# Side-chain changes in a nanobody designed against a FliG domain

## The starting design

The target is the FliG C-terminal domain-containing flagellar motor switch protein of Parcubacteria group bacterium Gr01-1014_8, and the binder is a 121-residue nanobody. All structures and binding effects described here are computed, and none has been measured.

Target sequence: MDPQQLMAQGREMLVKELNLAHLTEEEQDQILDGLGEVLLRRVLLKMLELMPESERENFGKLFAAQDAEGMQAVVVKYIPNANDVIKAELRAGIDEHKRLVGEAVARDAASAPTP

Starting nanobody: EVQLVESGGGTVQPGGSLRLSCEVSGTISRIILDGWDRQAPGKQRELVATIILGILPFYADSVKGRFAISRDKDKNTVYLEMNNLKPEDTAVYYCDVLTLKFAKGTYKRSWGQGTQVTVSS

In silico complex, binder last:
């Protein structure tokens, strides 16, 4: 399956899980792009935590260069269960996002005056 | 989509200081790297400094301890403070931004037009 097909399947699942179907594609894209940044941050920080401290600088250089093969090599070498860890971080990040959105909605409703 | 305007270049003597600015404008995208590259005459373009995900600053070995990168989120501006400048720092400096298009499964890289930094006595 090519990367565009894989992303389309992931997008559809996230739109459903986050209840975004009522939004325009552009509005969905803005929300999903924000979520993507959060998920990338969670995964990057977890990988840095799990690898030897001596490898963190090199991993940061590979990320800055967008060297996906180099990054994968480091992950494979030092984090043997990386796929399971990434899956758990992605699930946790999605769940936290839903919780934060729910809290923001509740806060705004509590502070909004009635006309 | 994203537009980048560098400023702050110029000519200084060795040991001098300069502050580069890069104003980022256009459609809001999720920036995952924002920083600076440079290219000296006859040399390959090299990374100078970047902020990974807005929180992790990263520096080339040749500039560590002399350069400091920072970001003003309110102004969408990235700064490079360059101290103790040396002749080998002479180059065109480019603002370098990478954005994540997660919904479309891609990245987009953008560079500015560059600003000249010259260090000579």

Residues are numbered sequentially along each chain, without an antibody numbering scheme. The nanobody lays all three CDR loops against a mostly helical surface. CDR3 lies along the target's Asp29 to Gly36, CDR2 covers its Leu40 to Leu44 and Glu57 to Phe63, and CDR1 reaches both areas. At the margins, the binder's Arg30, Asp61, Lys64 and Lys104 form salt bridges with the target's Glu37, Lys61, Glu57 and Asp29, respectively.

Each step makes one mutation in the working design, the best nanobody found up to that point, and is judged against it.

## Leu100 to Asp

Leu100 in CDR3 rests against the target's Gly36. With aspartate there, predicted binding is sharply reduced, and the mutation is dropped. No reliable complex emerges, perhaps because a carboxylate is poorly suited to a site near the target's acidic Glu37 and nonpolar Leu40.

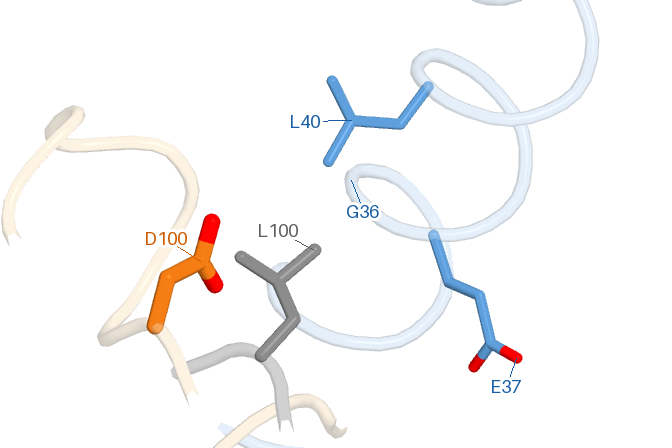
Leu100 to Asp near the target's Gly36, Glu37 and Leu40, with the old side chain gray, the new one orange and target residues blue. Here and below, any dashes link polar atoms that lie close in one sampled model; only those that persist from model to model count as bonds in the text.

## Leu53 to Asp

Leu53 in CDR2 lies against the target's Leu40, Arg41 and Leu44. Aspartate is expected to hurt badly and is rejected. The nanobody has no dependable placement. Although the arginine offers an opposite charge, pairing with it probably cannot repay the loss of nonpolar contact with the leucines.

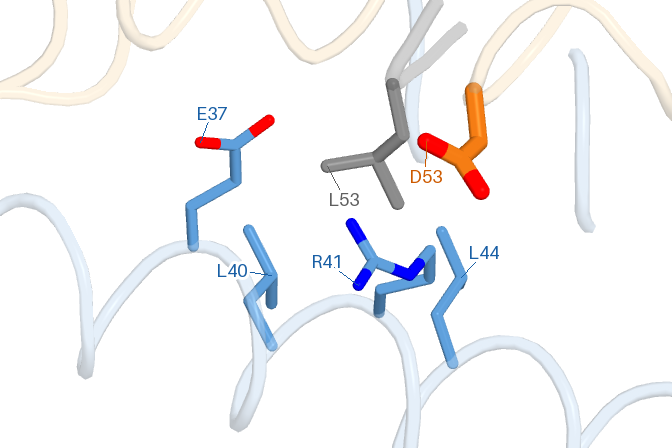
Leu53 to Asp with the target's Glu37, Leu40, Arg41 and Leu44.

## Leu100 to Phe

The leucine beside the target's Gly36 now becomes phenylalanine. Predicted binding is improved, and Phe100 enters the working design. The ring itself makes no lasting target contact. Instead, the binder's Ile32 moves from the target's Leu40 to Phe63, which the binder's Leu53 also reaches. In CDR3, Phe102 gains contact with the target's Asp33, while Ala103 leaves its Leu32. The benefit may therefore be indirect, with a bulkier nonpolar residue adjusting how the loops sit.

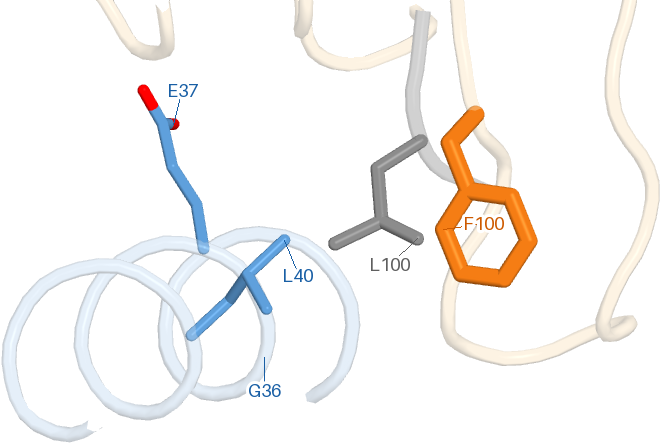
Leu100 to Phe with the target's Gly36, Glu37 and Leu40.

## Leu53 to Asn

Leu53 now touches the target's Leu40, Leu44 and Phe63, and its backbone hydrogen-bonds to Arg41. With asparagine, the modelled interaction gets much weaker, so leucine stays. The complex is again poorly defined, suggesting that this patch disfavors even an uncharged polar group.

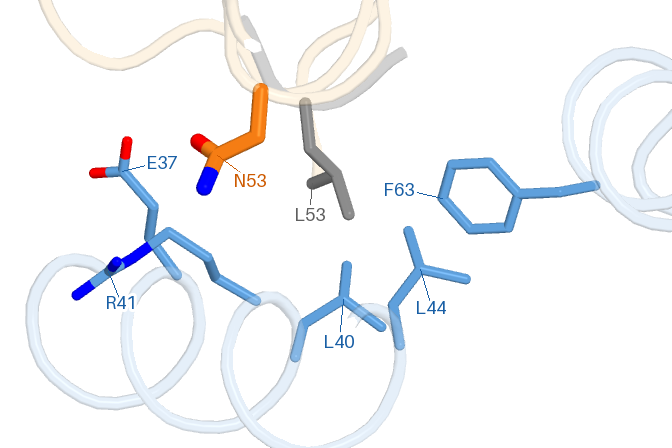
Leu53 to Asn with the target's Glu37, Leu40, Arg41, Leu44 and Phe63.

## Lys101 to His

Lys101 in CDR3 only grazes the target's Asp33. Histidine greatly reduces predicted binding and is discarded. No trustworthy arrangement results, and so slight a contact does not explain the loss, though positive charge may matter near this acidic helix.

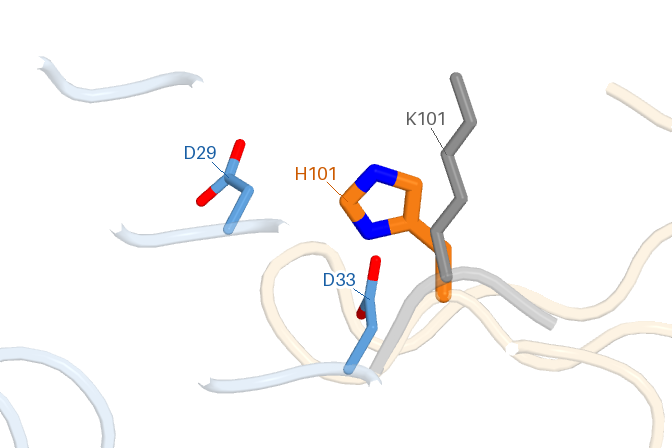
Lys101 to His with the target's Asp29 and Asp33.

## Leu98 to Lys

Leu98 in CDR3 leans on Gln66, in a loop of the target. Lysine is expected to hurt severely and is not kept. The binding geometry becomes uncertain, possibly because a charge is costly at this site or because leucine supports the shape of CDR3.

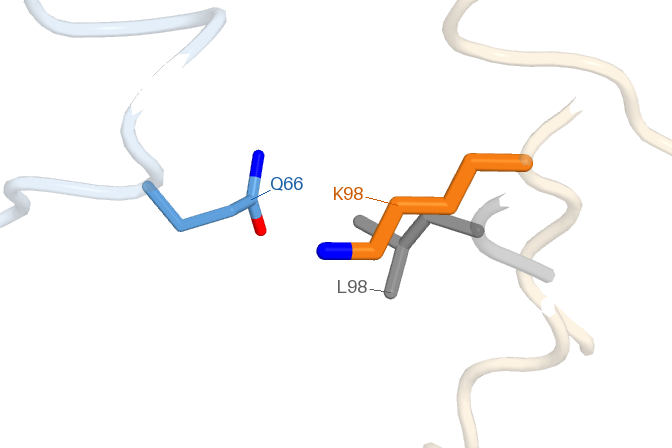
Leu98 to Lys beside the target's Gln66.

## Ile55 to Trp

Ile55 in CDR2 meets the target's Arg41 and Leu45. Tryptophan makes the modelled interaction weaker, and isoleucine is retained. The indole touches the same residues, and the binder's Ala103 regains the target's Leu32. These contacts do not account for the decline, but the added bulk finds no new partner.

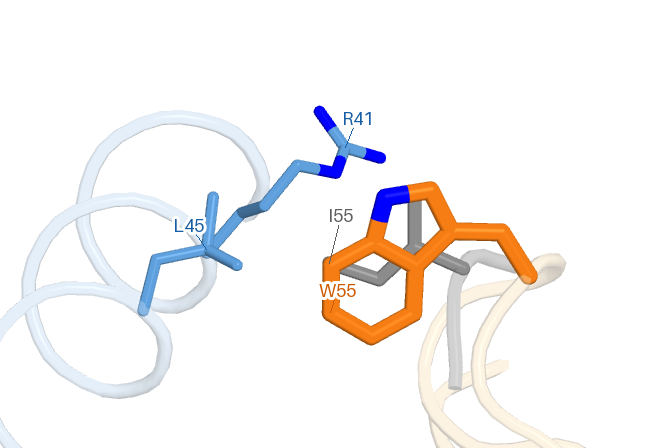
Ile55 to Trp with the target's Arg41 and Leu45.

## Phe102 to His

Phe102 in CDR3 spreads over the target's Asp33, Gly36, Glu37 and Leu40, with a backbone hydrogen bond to Asp33. Predicted binding is heavily reduced with histidine, which is set aside. The nanobody no longer settles convincingly. Glycine leaves the helix surface exposed, and a polar ring is probably a poor cover for it.

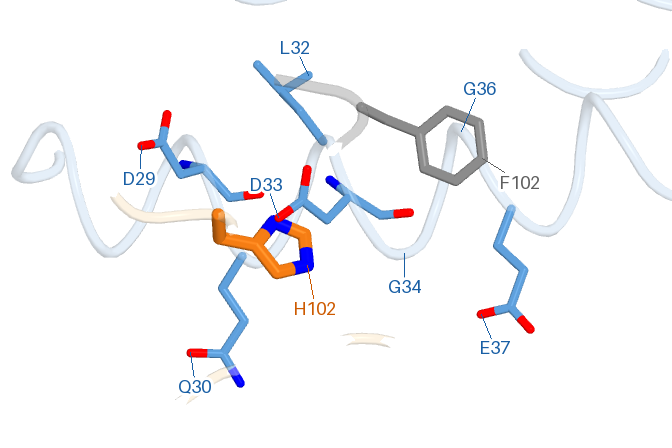
Phe102 to His, laid onto the working design's pose, with the target's Asp29, Gln30, Leu32, Asp33, Gly34, Gly36 and Glu37.

## Phe58 to Val

In the working design, Phe58 of CDR2 contacts the target's Lys61. With valine, the modelled interaction gets much stronger, and Val58 is carried forward alongside Phe100. Valine touches the target's Gly60 as well as Lys61, and the binder's Asp61 recovers its salt bridge to that lysine. A compact side chain may let the helix approach more closely. The gain comes although the binder's Leu53 leaves the target's Phe63, and its Lys64 nears the like-charged Lys61.

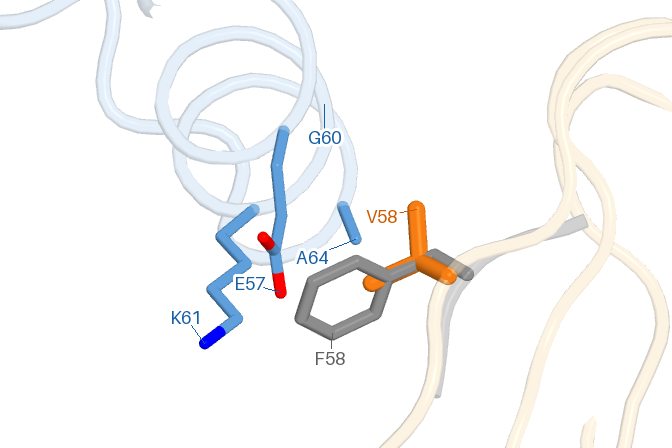
Phe58 to Val with the target's Glu57, Gly60, Lys61 and Ala64.

## Ser29 to Pro

Ser29 in CDR1 has no persistent partner on the target. Proline leaves predicted binding essentially unchanged and is not adopted. It too stays clear of the target, and the loop apparently tolerates its rigid backbone.

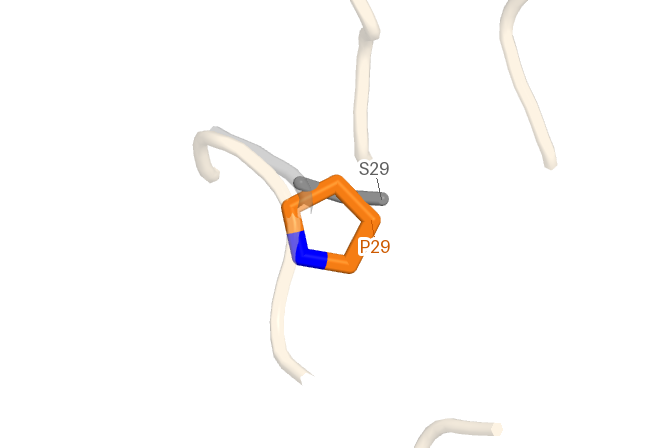
Ser29 to Pro, with no target residue close enough to draw.

## Leu53 to Asn, with Val58 present

Asparagine is tried again where Leu53 now touches the target's Leu40 and Leu44 and bonds through its backbone to Arg41. Predicted binding is strongly reduced, and leucine remains. This time the complex is interpretable: Asn53 keeps the backbone bond and adds side-chain contact and a hydrogen bond with Arg41, but loses both leucines. Despite further new bonds to the target's Arg11 and Ala64, nonpolar contact here seems the more valuable.

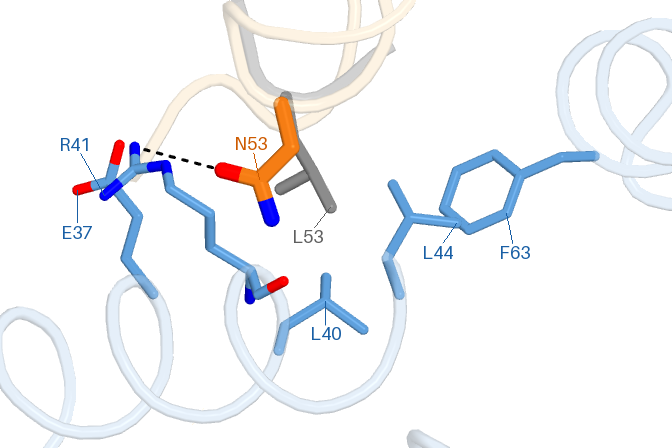
Leu53 to Asn with the target's Glu37, Leu40, Arg41, Leu44 and Phe63.

## Thr50 to Ala

Thr50 in CDR2 brushes the target's Ala64. Alanine is expected to make little difference, and threonine stays. Ala50 has no regular target contact. Elsewhere, the binder's Tyr59 and Arg109 gain hydrogen bonds while its Leu33 loses the target's Phe63, changes that may roughly cancel.

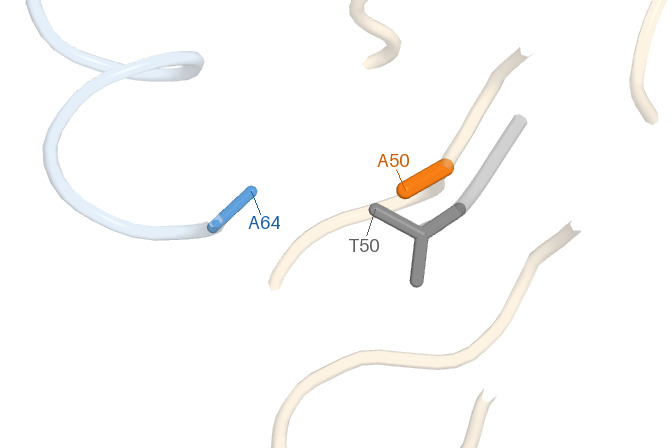
Thr50 to Ala beside the target's Ala64.

## Phe102 to Leu

Phe102, still covering the target's Asp33, Gly36, Glu37 and Leu40, becomes leucine. The modelled interaction is about as strong as before, so the working design keeps phenylalanine. Leucine preserves the backbone bond and the contacts with Asp33 and Gly36. Taken with the histidine result, this suggests that nonpolar character matters more here than aromaticity.

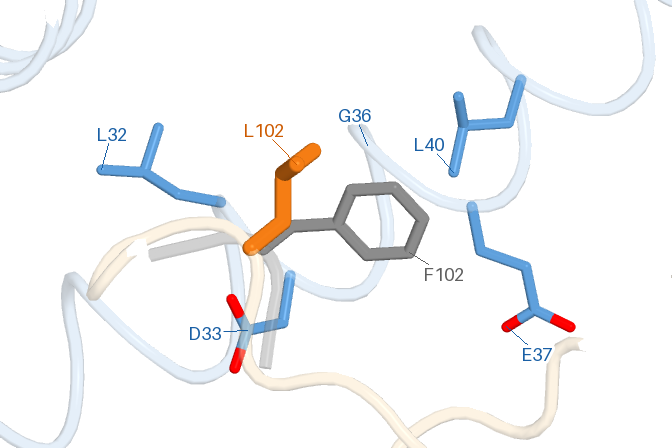
Phe102 to Leu with the target's Leu32, Asp33, Gly36, Glu37 and Leu40.

## Ile52 to Phe

Ile52 in CDR2 sits against the target's Gly60 and Phe63. Phenylalanine is expected to hurt considerably and is rejected. The ring additionally reaches the target's Leu44, Leu48 and Phe59, but the nanobody shifts. The binder's Leu53 leaves the target's Leu40, its Ile55 leaves Arg41, and its Arg30 trades the Glu37 salt bridge for a backbone hydrogen bond. The larger residue appears to fit only by displacing its neighbors.

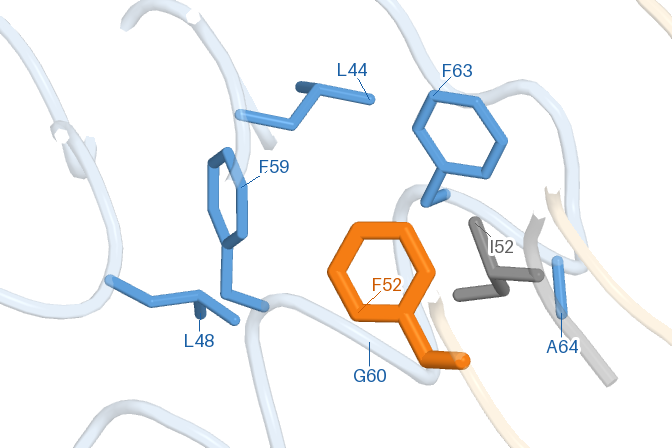
Ile52 to Phe with the target's Leu44, Leu48, Phe59, Gly60, Phe63 and Ala64.

## Ile52 to Tyr

Tyrosine next replaces the same isoleucine over the target's Gly60 and Phe63. Predicted binding is far lower, and Ile52 is kept. No credible placement is found. Tyrosine probably shares phenylalanine's excess bulk and also brings a hydroxyl into nonpolar surroundings.

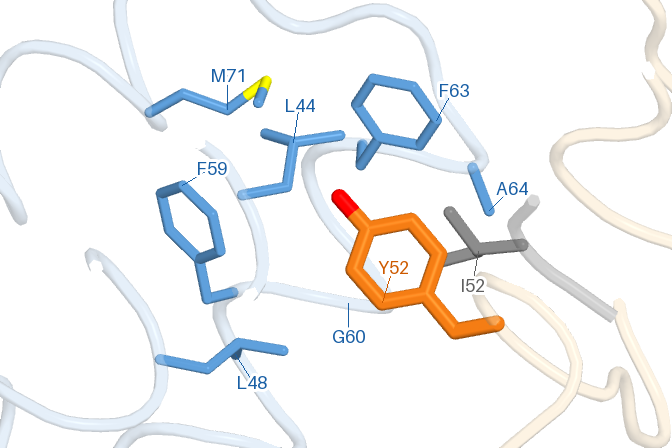
Ile52 to Tyr with the target's Leu44, Leu48, Phe59, Gly60, Phe63, Ala64 and Met71.

## Arg30 to Ser

Arg30 in CDR1 lies along the target's Asp33 and Glu37, forming a salt bridge with the latter. With serine, predicted binding is practically unchanged, and arginine is left in place. Ser30 hydrogen-bonds to the backbone of Asp33. Either this compensates, or the salt bridge contributes little, as is common for exposed charge pairs.

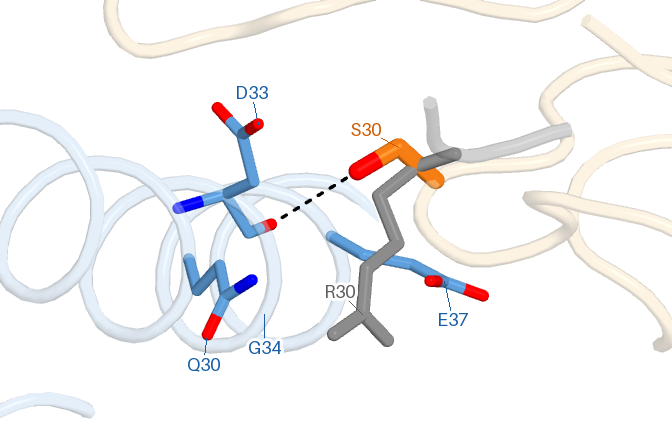
Arg30 to Ser with the target's Gln30, Asp33, Gly34 and Glu37.

## Val58 to Ile

Val58 rests on the target's Gly60 and Lys61. Isoleucine is expected neither to help nor to hurt appreciably, so valine stays. It keeps the same partners, while the binder's Leu53 gains contact with the target's Arg41. The site seems to accept either branched aliphatic residue.

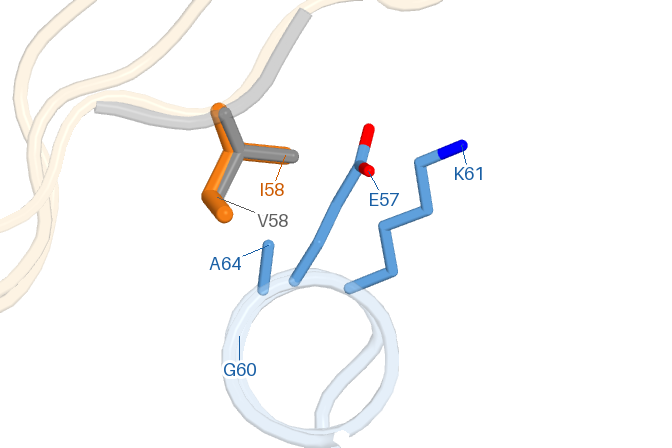
Val58 to Ile with the target's Glu57, Gly60, Lys61 and Ala64.

## The resulting design

The best design carries Leu100 to Phe and Phe58 to Val. Its predicted binding is greatly improved over the start, and its interface is modelled with confidence.

Final nanobody: EVQLVESGGGTVQPGGSLRLSCEVSGTISRIILDGWDRQAPGKQRELVATIILGILPVYADSVKGRFAISRDKDKNTVYLEMNNLKPEDTAVYYCDVLTFKFAKGTYKRSWGQGTQVTVSS

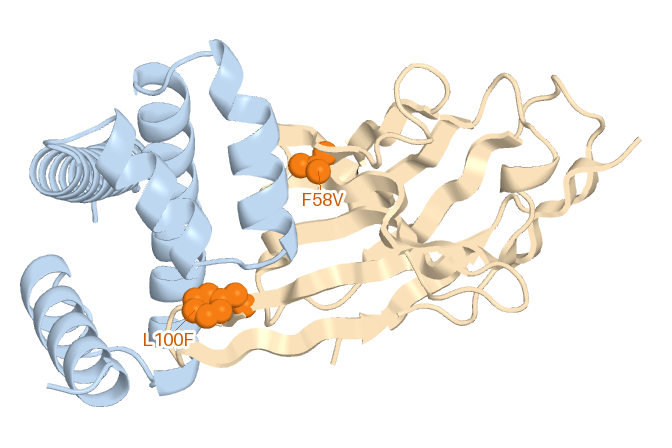
The final complex, with the target pale blue, the binder pale orange and the side chains that differ from the start as orange spheres.

## What the target wants

The predictions favor a nonpolar, closely sized CDR2 surface: leucine at binder position 53 against the target's Leu40 and Leu44, isoleucine at 52 against Gly60 and Phe63, isoleucine at 55 beside Leu45, and valine or isoleucine at 58 against Gly60 and Lys61. In CDR3 they favor phenylalanine or leucine at 102 over the target's Gly36, phenylalanine at 100, and retention of Leu98 and Lys101. The binder's Lys104 pairs with the target's Glu25 and Asp29, though its importance is untested, and positions 29, 30 and 50 tolerate the substitutions tried.

The predictions argue against aromatic bulk at binder positions 52, 55 and 58, against histidine at 101, and against polar or charged side chains at 53, 98, 100 and 102. Extra contacts and hydrogen bonds are not expected to help when they displace the nonpolar fit against the target's helices.